# Minibinder variants against a Burkholderiaceae response regulatory domain

Let us begin with one target lysine, standing in a loop beside a cluster of acidic side chains. Next to it runs a helix with a hydrophobic face, and beyond that lies a histidine. This is our site on a response regulatory domain-containing protein from Burkholderiaceae. Every structure and outcome here is computed rather than measured, and real binding may differ.

The target: MPRLEKQLQDQRVMVVEDDYLVALALSSLLEEAGASVVGPISRAQEAVTLIEEGKEHIDAAILDVDLNGEKSYAVADALASRRIRFVFATGYGADAVAQPYRHYPRCQKPFDHQALFRALMAQGN

The starting minibinder: SEHLVIKGFTALAYLRNNKQDGAPLTARNREVIRMAAARLRRYTKGTPLQQPARDLIRAVMSN

Predicted starting complex, target first:
């Protein structure tokens, strides 16, 4: 039953990514997997505001660690306080995630989107 | 820069798998592929990443 087996069917996934091309490409990938995209959002404060207002239902998020040279930890804190599951997207050779945040799931900015999807969905509860 | 190259590869990798079931690329995805390809051609020229970039661009753009 291929149509009923889309990996992210009916998920609303927030995308926080500062590179326009990556943001659009990831949005297309998520939509093909059955998700709706919240955003994409390129700035941490805009993402925090949207999360804290609580007007958008968000099932999960993909969060770039670096947004325009700033770490996205404030966004991670906002997501965690709302119990919204998320995955950090990290670059190659980057282990720049600060110790207090290293317990969150991470995927290297991926050439393997299946690992990303598994990380997003494995965080049930 | 190196950051732009990595993100160019990332964008193309995401779109490589978007061509399921022989469906034509959307206009948006075609534009993103074109822009990512231009970025990679520019920033990998003369580096060891030039051929991997060409290979990925070809794989994504093959109809």
């Amino acid at each position: 039953m291929p149509r009923l087996e889309k990996q992210l069917q009916d998920q609303r996934v927030m995308v926080v990514e500062d590179d326009y091309l990556v943001a659009l490409a990831l949005s297309s990938l998520l939509e093909e997997a059955g998700a709706s995209v919240v955003g994409p959002i390129s700035r941490a404060q805009e993402a925090v505001t949207l999360i804290e207002e609580g007007k958008e239902h968000i099932d999960a998020a993909i969060l770039d660690v670096d947004l325009n040279g700033e770490k996205s930890y404030a966004v991670a804190d906002a997501l965690a306080s709302r119990r919204i599951r998320f995955v950090f997207a990290t670059g190659y050779g980057a282990d720049a995630v600060a110790q207090p945040y290293r317990h969150y799931p991470r995927c290297q900015k991926p050439f393997d989107h299946q690992a990303l999807f598994r990380a997003l969905m494995a965080q049930g509860n | 820069s190196e950051h732009l190259v990595i993100k160019g590869f990332t964008a193309l990798a995401y779109l490589r798998n978007n061509k399921q079931d022989g469906a034509p690329l959307t206009a948006r995805n075609r534009e993103v592929i074109r822009m990512a390809a231009a970025r990679l051609r520019r920033y990998t020229k003369g580096t060891p990443l030039q051929q991997p970039a060409r290979d990925l661009i070809r794989a994504v753009m093959s109809n």

At the start, the binder's first helix points Lys7 into the acidic cluster, close to that target lysine, Lys109, and lays Tyr14 across the hydrophobic face. Its second helix covers target Leu21 and Leu24. Each step mutates the best design so far, which we call the parent.

Step 1. With K7I, R28Y and N29Y, the predicted interface is far worse than the parent's. Binder Lys7 gives up salt bridges to target Glu17, Asp18 and Asp64. On the second helix, tyrosines replace Asn29, which hydrogen-bonds to target Ser28, and Arg28, which grazes target Leu24. The lost charge is my suspect, but the variant cannot be placed reliably.

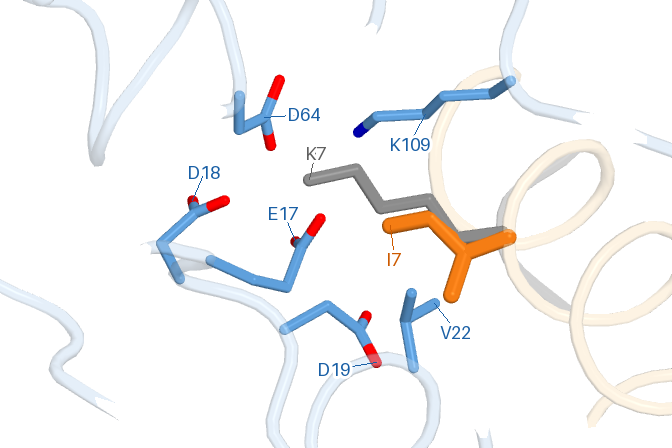
K7I laid onto the parent's pose near target Glu17, Asp18 and Asp64, with the old side chain gray, the new one orange and target residues blue. These views use one predicted model apiece and draw its polar contacts as dashes; the discussion ignores those that don't recur across predictions.

Step 2. The predicted effect of K7R on binding is a large reduction. Arginine keeps the charge, yet no dependable binding mode emerges. Perhaps its broad, flat tip fits the target's three carboxylates less well than lysine's compact one.

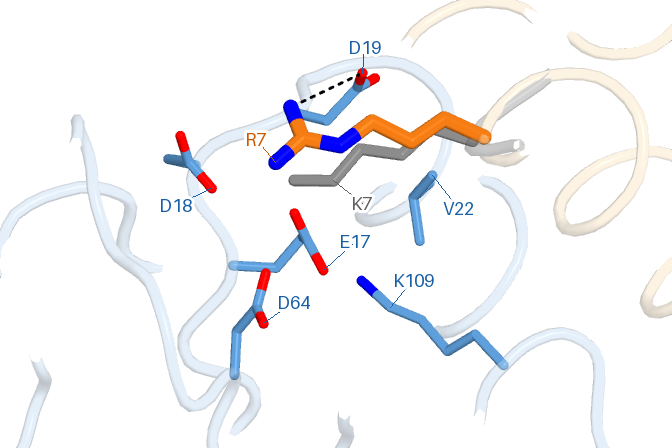
K7R among target Glu17, Asp18, Asp64 and Lys109.

Step 3. Incorporating L15F, V32L and M35G is expected to reduce affinity sharply. In the parent, these residues cover target Ala25, Leu21 and Leu24. Two side chains grow and one disappears, so crowding, lost packing or a looser helix could be responsible; the variant's placement is too uncertain to say.

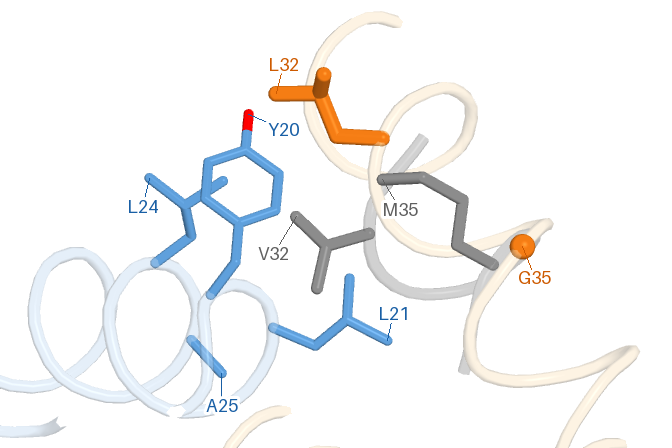
V32L and M35G on the parent's pose, beside target Leu21 and Leu24.

Step 4. Should L15M, N17T and N29Y be adopted, the target is predicted to be held far more weakly. In the parent, Leu15 rests on target Ala25, while the two asparagines hydrogen-bond to target His113 and Ser28. Both bonds may suffer, though we have no trustworthy complex to inspect.

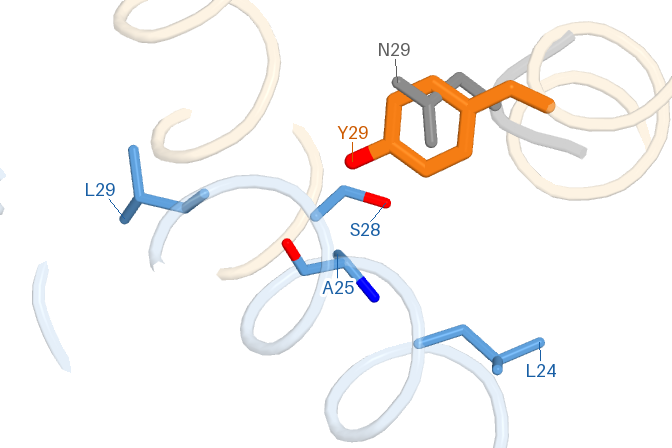
N29Y on the parent's pose, near target Leu24 and Ser28.

Step 5. Here is the call for A13D: predicted binding is up. Binder Ala13 sits against target Phe111, whereas the aspartate only brushes target Tyr92 and Pro110. Binder Tyr14 takes over the Phe111 contact from Phe9, and binder Asn29 gains a hydrogen bond to target Glu32. The aspartate's own contacts do not explain the gain. We carry A13D forward.

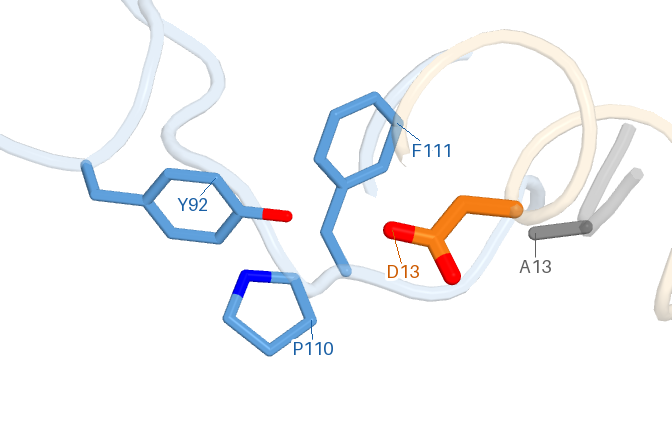
A13D beside target Tyr92, Pro110 and Phe111.

Step 6. Once N17D is introduced, the design becomes a tighter binder in the model. This first-helix position keeps touching target His113, and adds packing against target Leu29 and a salt bridge to target Lys109. An acid plausibly suits this more basic side of the site, and N17D joins the parent.

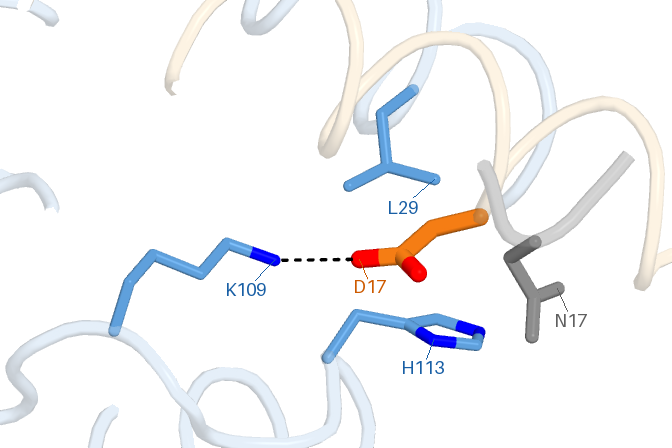
N17D with target Leu29, Lys109 and His113.

Step 7. With D13F and V32A, the modelled interface is far worse than the parent's. Phenylalanine cannot make binder Asp13's hydrogen bond to target Tyr92, and alanine offers target Leu21 and Leu24 less surface than valine does. Either could matter, and the new arrangement is unresolved.

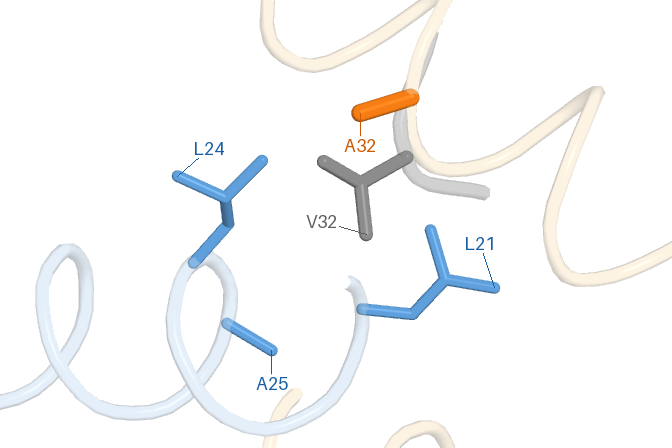
V32A on the parent's pose, facing target Leu21, Leu24 and Ala25.

Step 8. The computed effect of R28E on binding is a steep reduction. In this parent, Arg28 on the second helix forms a salt bridge with target Glu31. Reversing the charge would set acid against acid, a reasonable explanation, although no reliable structure confirms it.

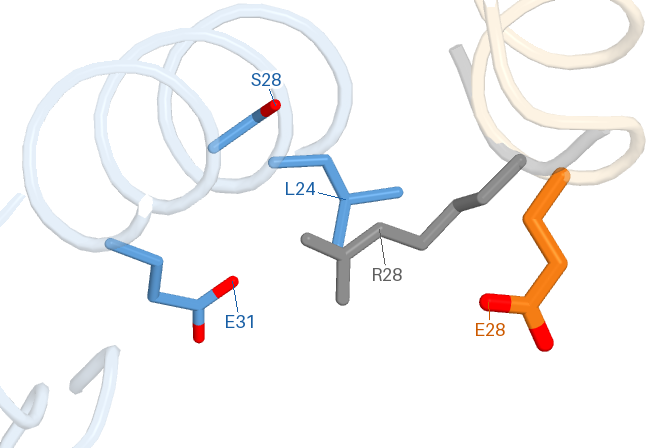
R28E on the parent's pose, near target Ser28 and Glu31.

Step 9. Incorporating I6D, N18K and D21A is expected to boost affinity. Binder position 6 goes from skimming target Tyr92 and Gly93 to a salt bridge with target Lys109. Binder Lys18 keeps the asparagine's contacts with target Ser28, Leu29 and Glu32, while binder Ala21 gives up a hydrogen bond to target His113. The new bridge is an attractive explanation, but it is not tested alone. All three go forward.

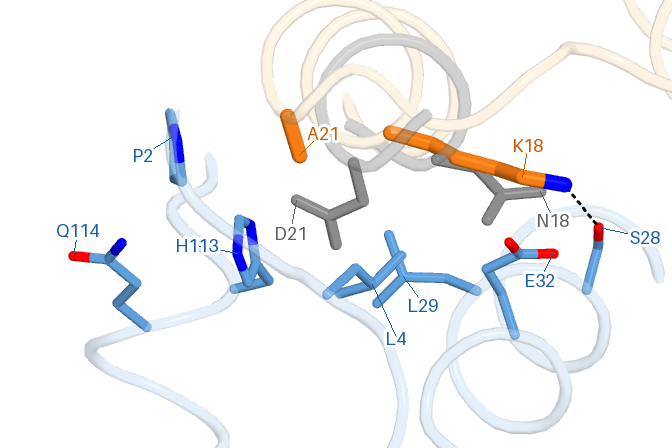
N18K and D21A near target Ser28, Leu29, Glu32 and His113.

Step 10. Should R16W and V32Y be adopted, the predicted hold on the target is much weaker. Binder Arg16 hydrogen-bonds to the backbone of target Phe111, and binder Val32 nestles against target Leu21 and Leu24. Large rings may not fit these places, but the model settles on no clear complex.

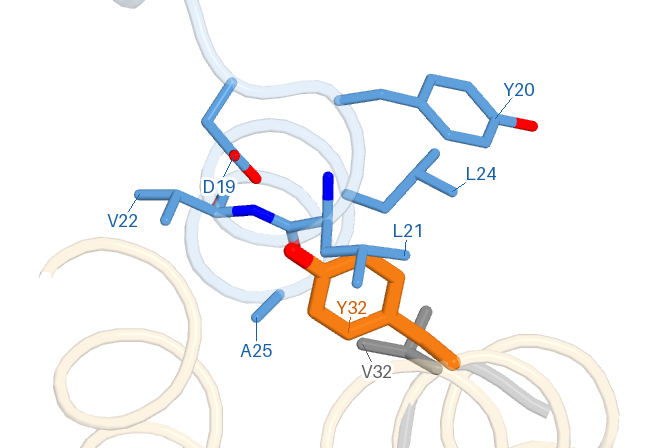
V32Y on the parent's pose, by target Leu21, Leu24 and Ala25.

Step 11. The call for K7H, A21N and R39I is that predicted binding is far down. Binder Ala21 is peripheral, but Lys7 pairs with three target acids and binder Arg39 with target Asp19. Histidine is short and mostly neutral, and isoleucine is uncharged. Lacking a credible pose, we can only infer that those pairings are missed.

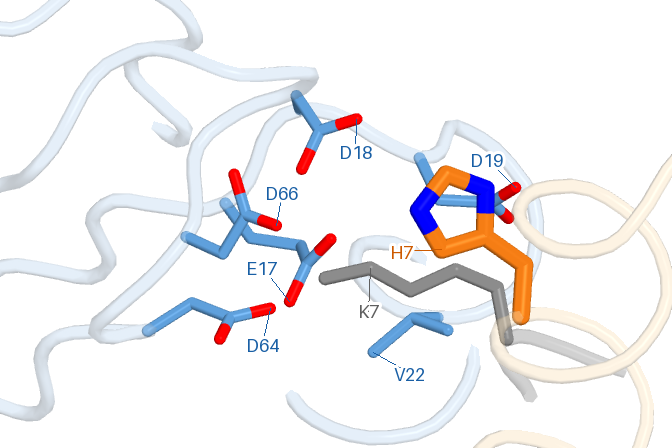
K7H on the parent's pose, among target Glu17, Asp18 and Asp64.

Step 12. Once D13P and M35G are introduced, we expect a much weaker binder. The parent's Asp13 hydrogen-bonds to the backbone of target Phe111, and its Met35 leans on target Leu21. Proline and glycine both tend to destabilize helices, so the damage may extend to the fold. The variant's position remains uncertain.

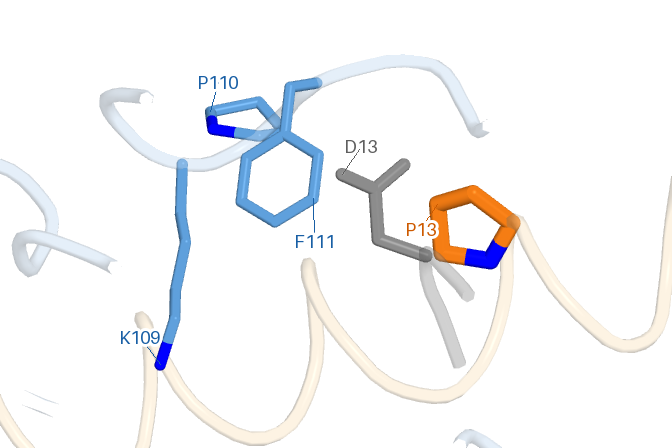
D13P beside target Lys109, Pro110 and Phe111.

Step 13. With H3R and M35L, the predicted interface is better than the parent's. Binder His3 hydrogen-bonds to target Asp18; arginine forms salt bridges with target Asp18 and Asp66 and also bonds to the latter's backbone. Binder Leu35 covers target Leu21 as methionine does, and binder Asp13 now pairs with target Lys109. Extra positive charge at the acidic cluster probably helps, though leucine may contribute. We keep both.

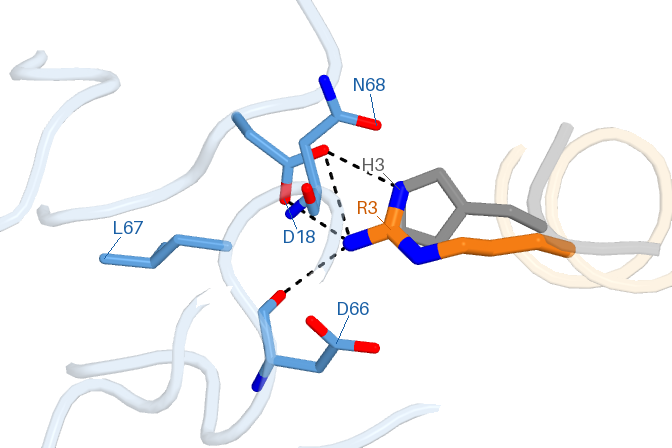
H3R with target Asp18, Asp66 and Asn68.

Step 14. The expected effect of D17L and V32W on binding is a large reduction. Leucine touches target Leu29, Phe111, Asp112 and His113, but loses the aspartate's hydrogen bonds to that histidine. Tryptophan extends valine's footprint to target Ala25 and Ser28, and binder Asp13 loses its salt bridge. Notice that the added packing apparently fails to repay the polar losses.

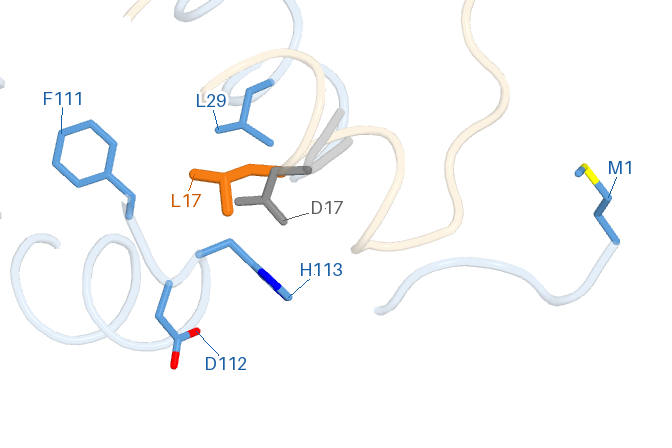
D17L against target Leu29, Phe111, Asp112 and His113.

Step 15. Incorporating R39V is predicted to reduce affinity greatly. On the second helix, Arg39 both pairs with target Asp19 and lies against target Leu21. The variant has no convincing placement, but this single mutation suggests that arginine's charge, reach or both matter.

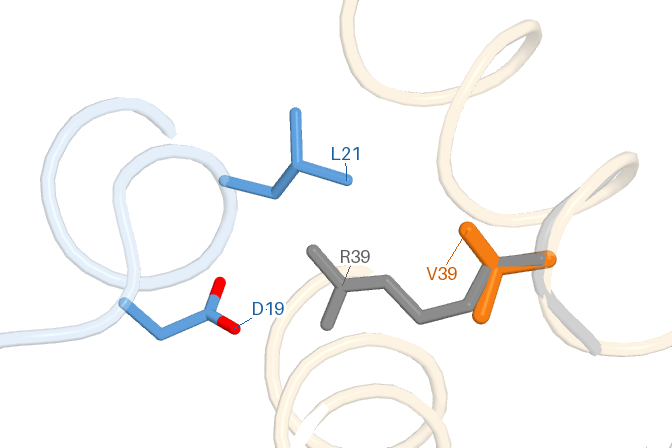
R39V on the parent's pose, near target Asp19 and Leu21.

Step 16. Should D6R and D17Q be adopted, the modelled grip is far weaker. Arginine loses binder Asp6's hydrogen bonds to the backbone of target Tyr92 and Gly93. Glutamine keeps the bonds to target His113 and adds others to the backbone of target Pro110 and Phe111, while binder Asp13 parts from target Lys109. I suspect position 6, though the two mutations are not separated.

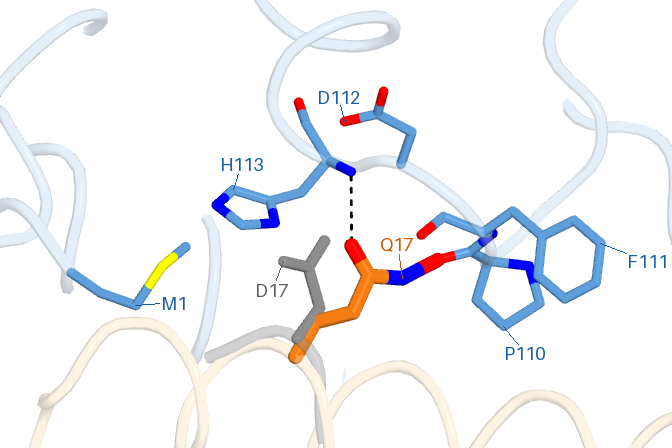
D17Q with target Pro110, Phe111, Asp112 and His113.

Step 17. Here is the call for K7R, now in the current parent: predicted binding is down. Arginine retains the salt bridge to target Asp64 but loses those to target Glu17 and Asp18. That supports our reading of step 2, that shape matters here as well as charge.

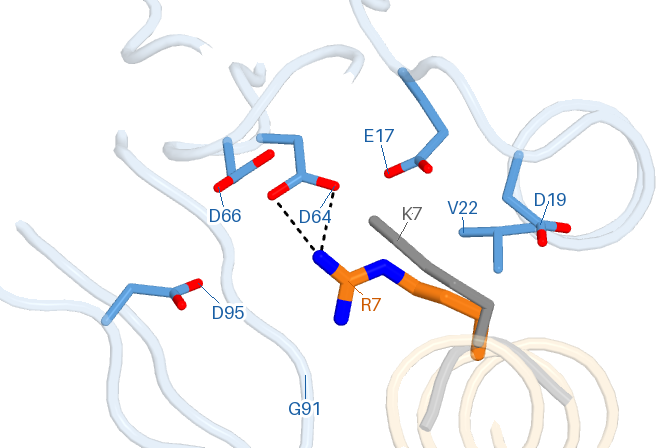
K7R near target Glu17, Asp19, Val22 and Asp64.

Step 18. Once A11I, K18Q and A23H are introduced, the prediction is a far weaker binder. The parent's Ala11 tucks against target Leu21 and Val22, where isoleucine may be too bulky. Glutamine cannot keep the salt bridge binder Lys18 now makes with target Glu32, which Ala23 in the binder's loop also touches. Without a reliable complex, the cause stays open.

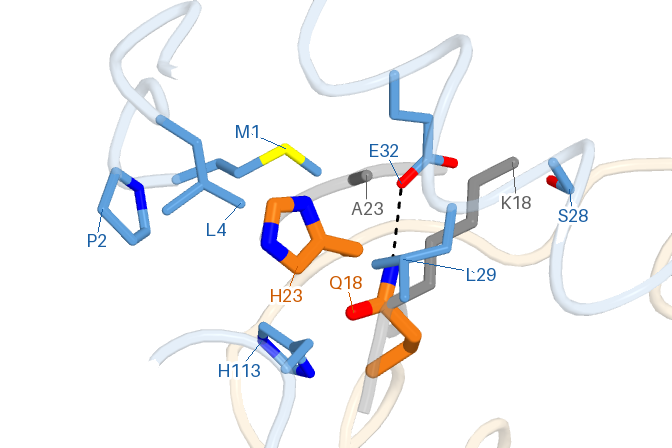
K18Q and A23H near target Ser28, Leu29 and Glu32.

Step 19. With D17P, the computed interface is worse than the parent's. Proline still touches target Asp112 but loses the hydrogen bonds to target His113, and binder Asp13 loses its bridge to target Lys109. Binder Tyr14 gains packing on target Leu29 and Leu116, seemingly too little to compensate.

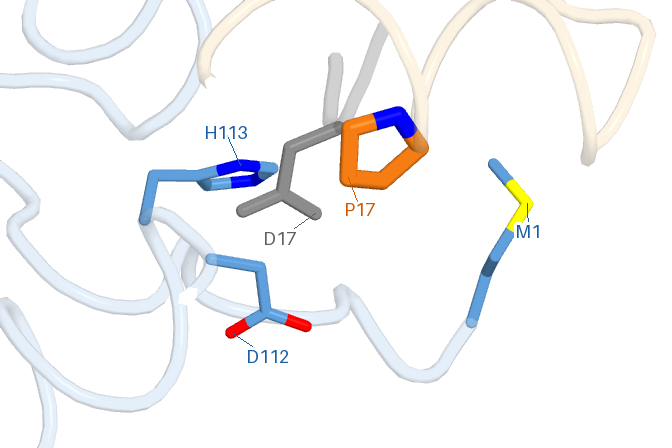
D17P beside target Asp112 and His113.

The best design overall comes from step 13. It carries H3R, I6D, A13D, N17D, N18K, D21A and M35L, and is predicted to bind far better than the start, with a confidently modelled interface.

Its sequence: SERLVDKGFTALDYLRDKKQAGAPLTARNREVIRLAAARLRRYTKGTPLQQPARDLIRAVMSN

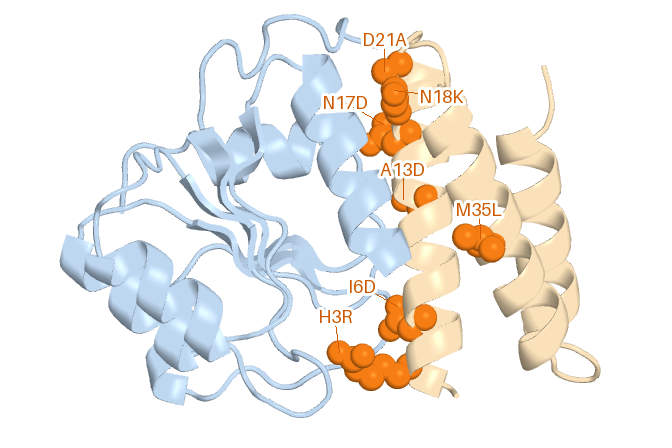
The whole final complex, with the target pale blue, the binder pale orange and side chains that differ from the start as orange spheres.

So what does this target want? The predictions favor positive side chains facing its acidic loops: binder Lys7 at target Glu17, Asp18 and Asp64, binder Arg3 at target Asp18 and Asp66, and binder Arg39 at target Asp19. They favor aspartates at binder positions 6, 13 and 17, meeting the target's Tyr92 and Gly93 backbone, Lys109 and His113 respectively; the latter two have support from single mutations. Binder Ala11, Tyr14, Leu15, Val32 and Leu35 cover the hydrophobic helix face, with binder Lys18 pairing with target Glu32 at its edge.

The predictions argue against replacing binder Lys7, even with arginine, and against valine at 39, glutamate at 28 or proline at 17. Less certainly, since these mutations come in combinations, they disfavor arginine at 6, glycine at 35, and making the binder's Val32 either larger or smaller.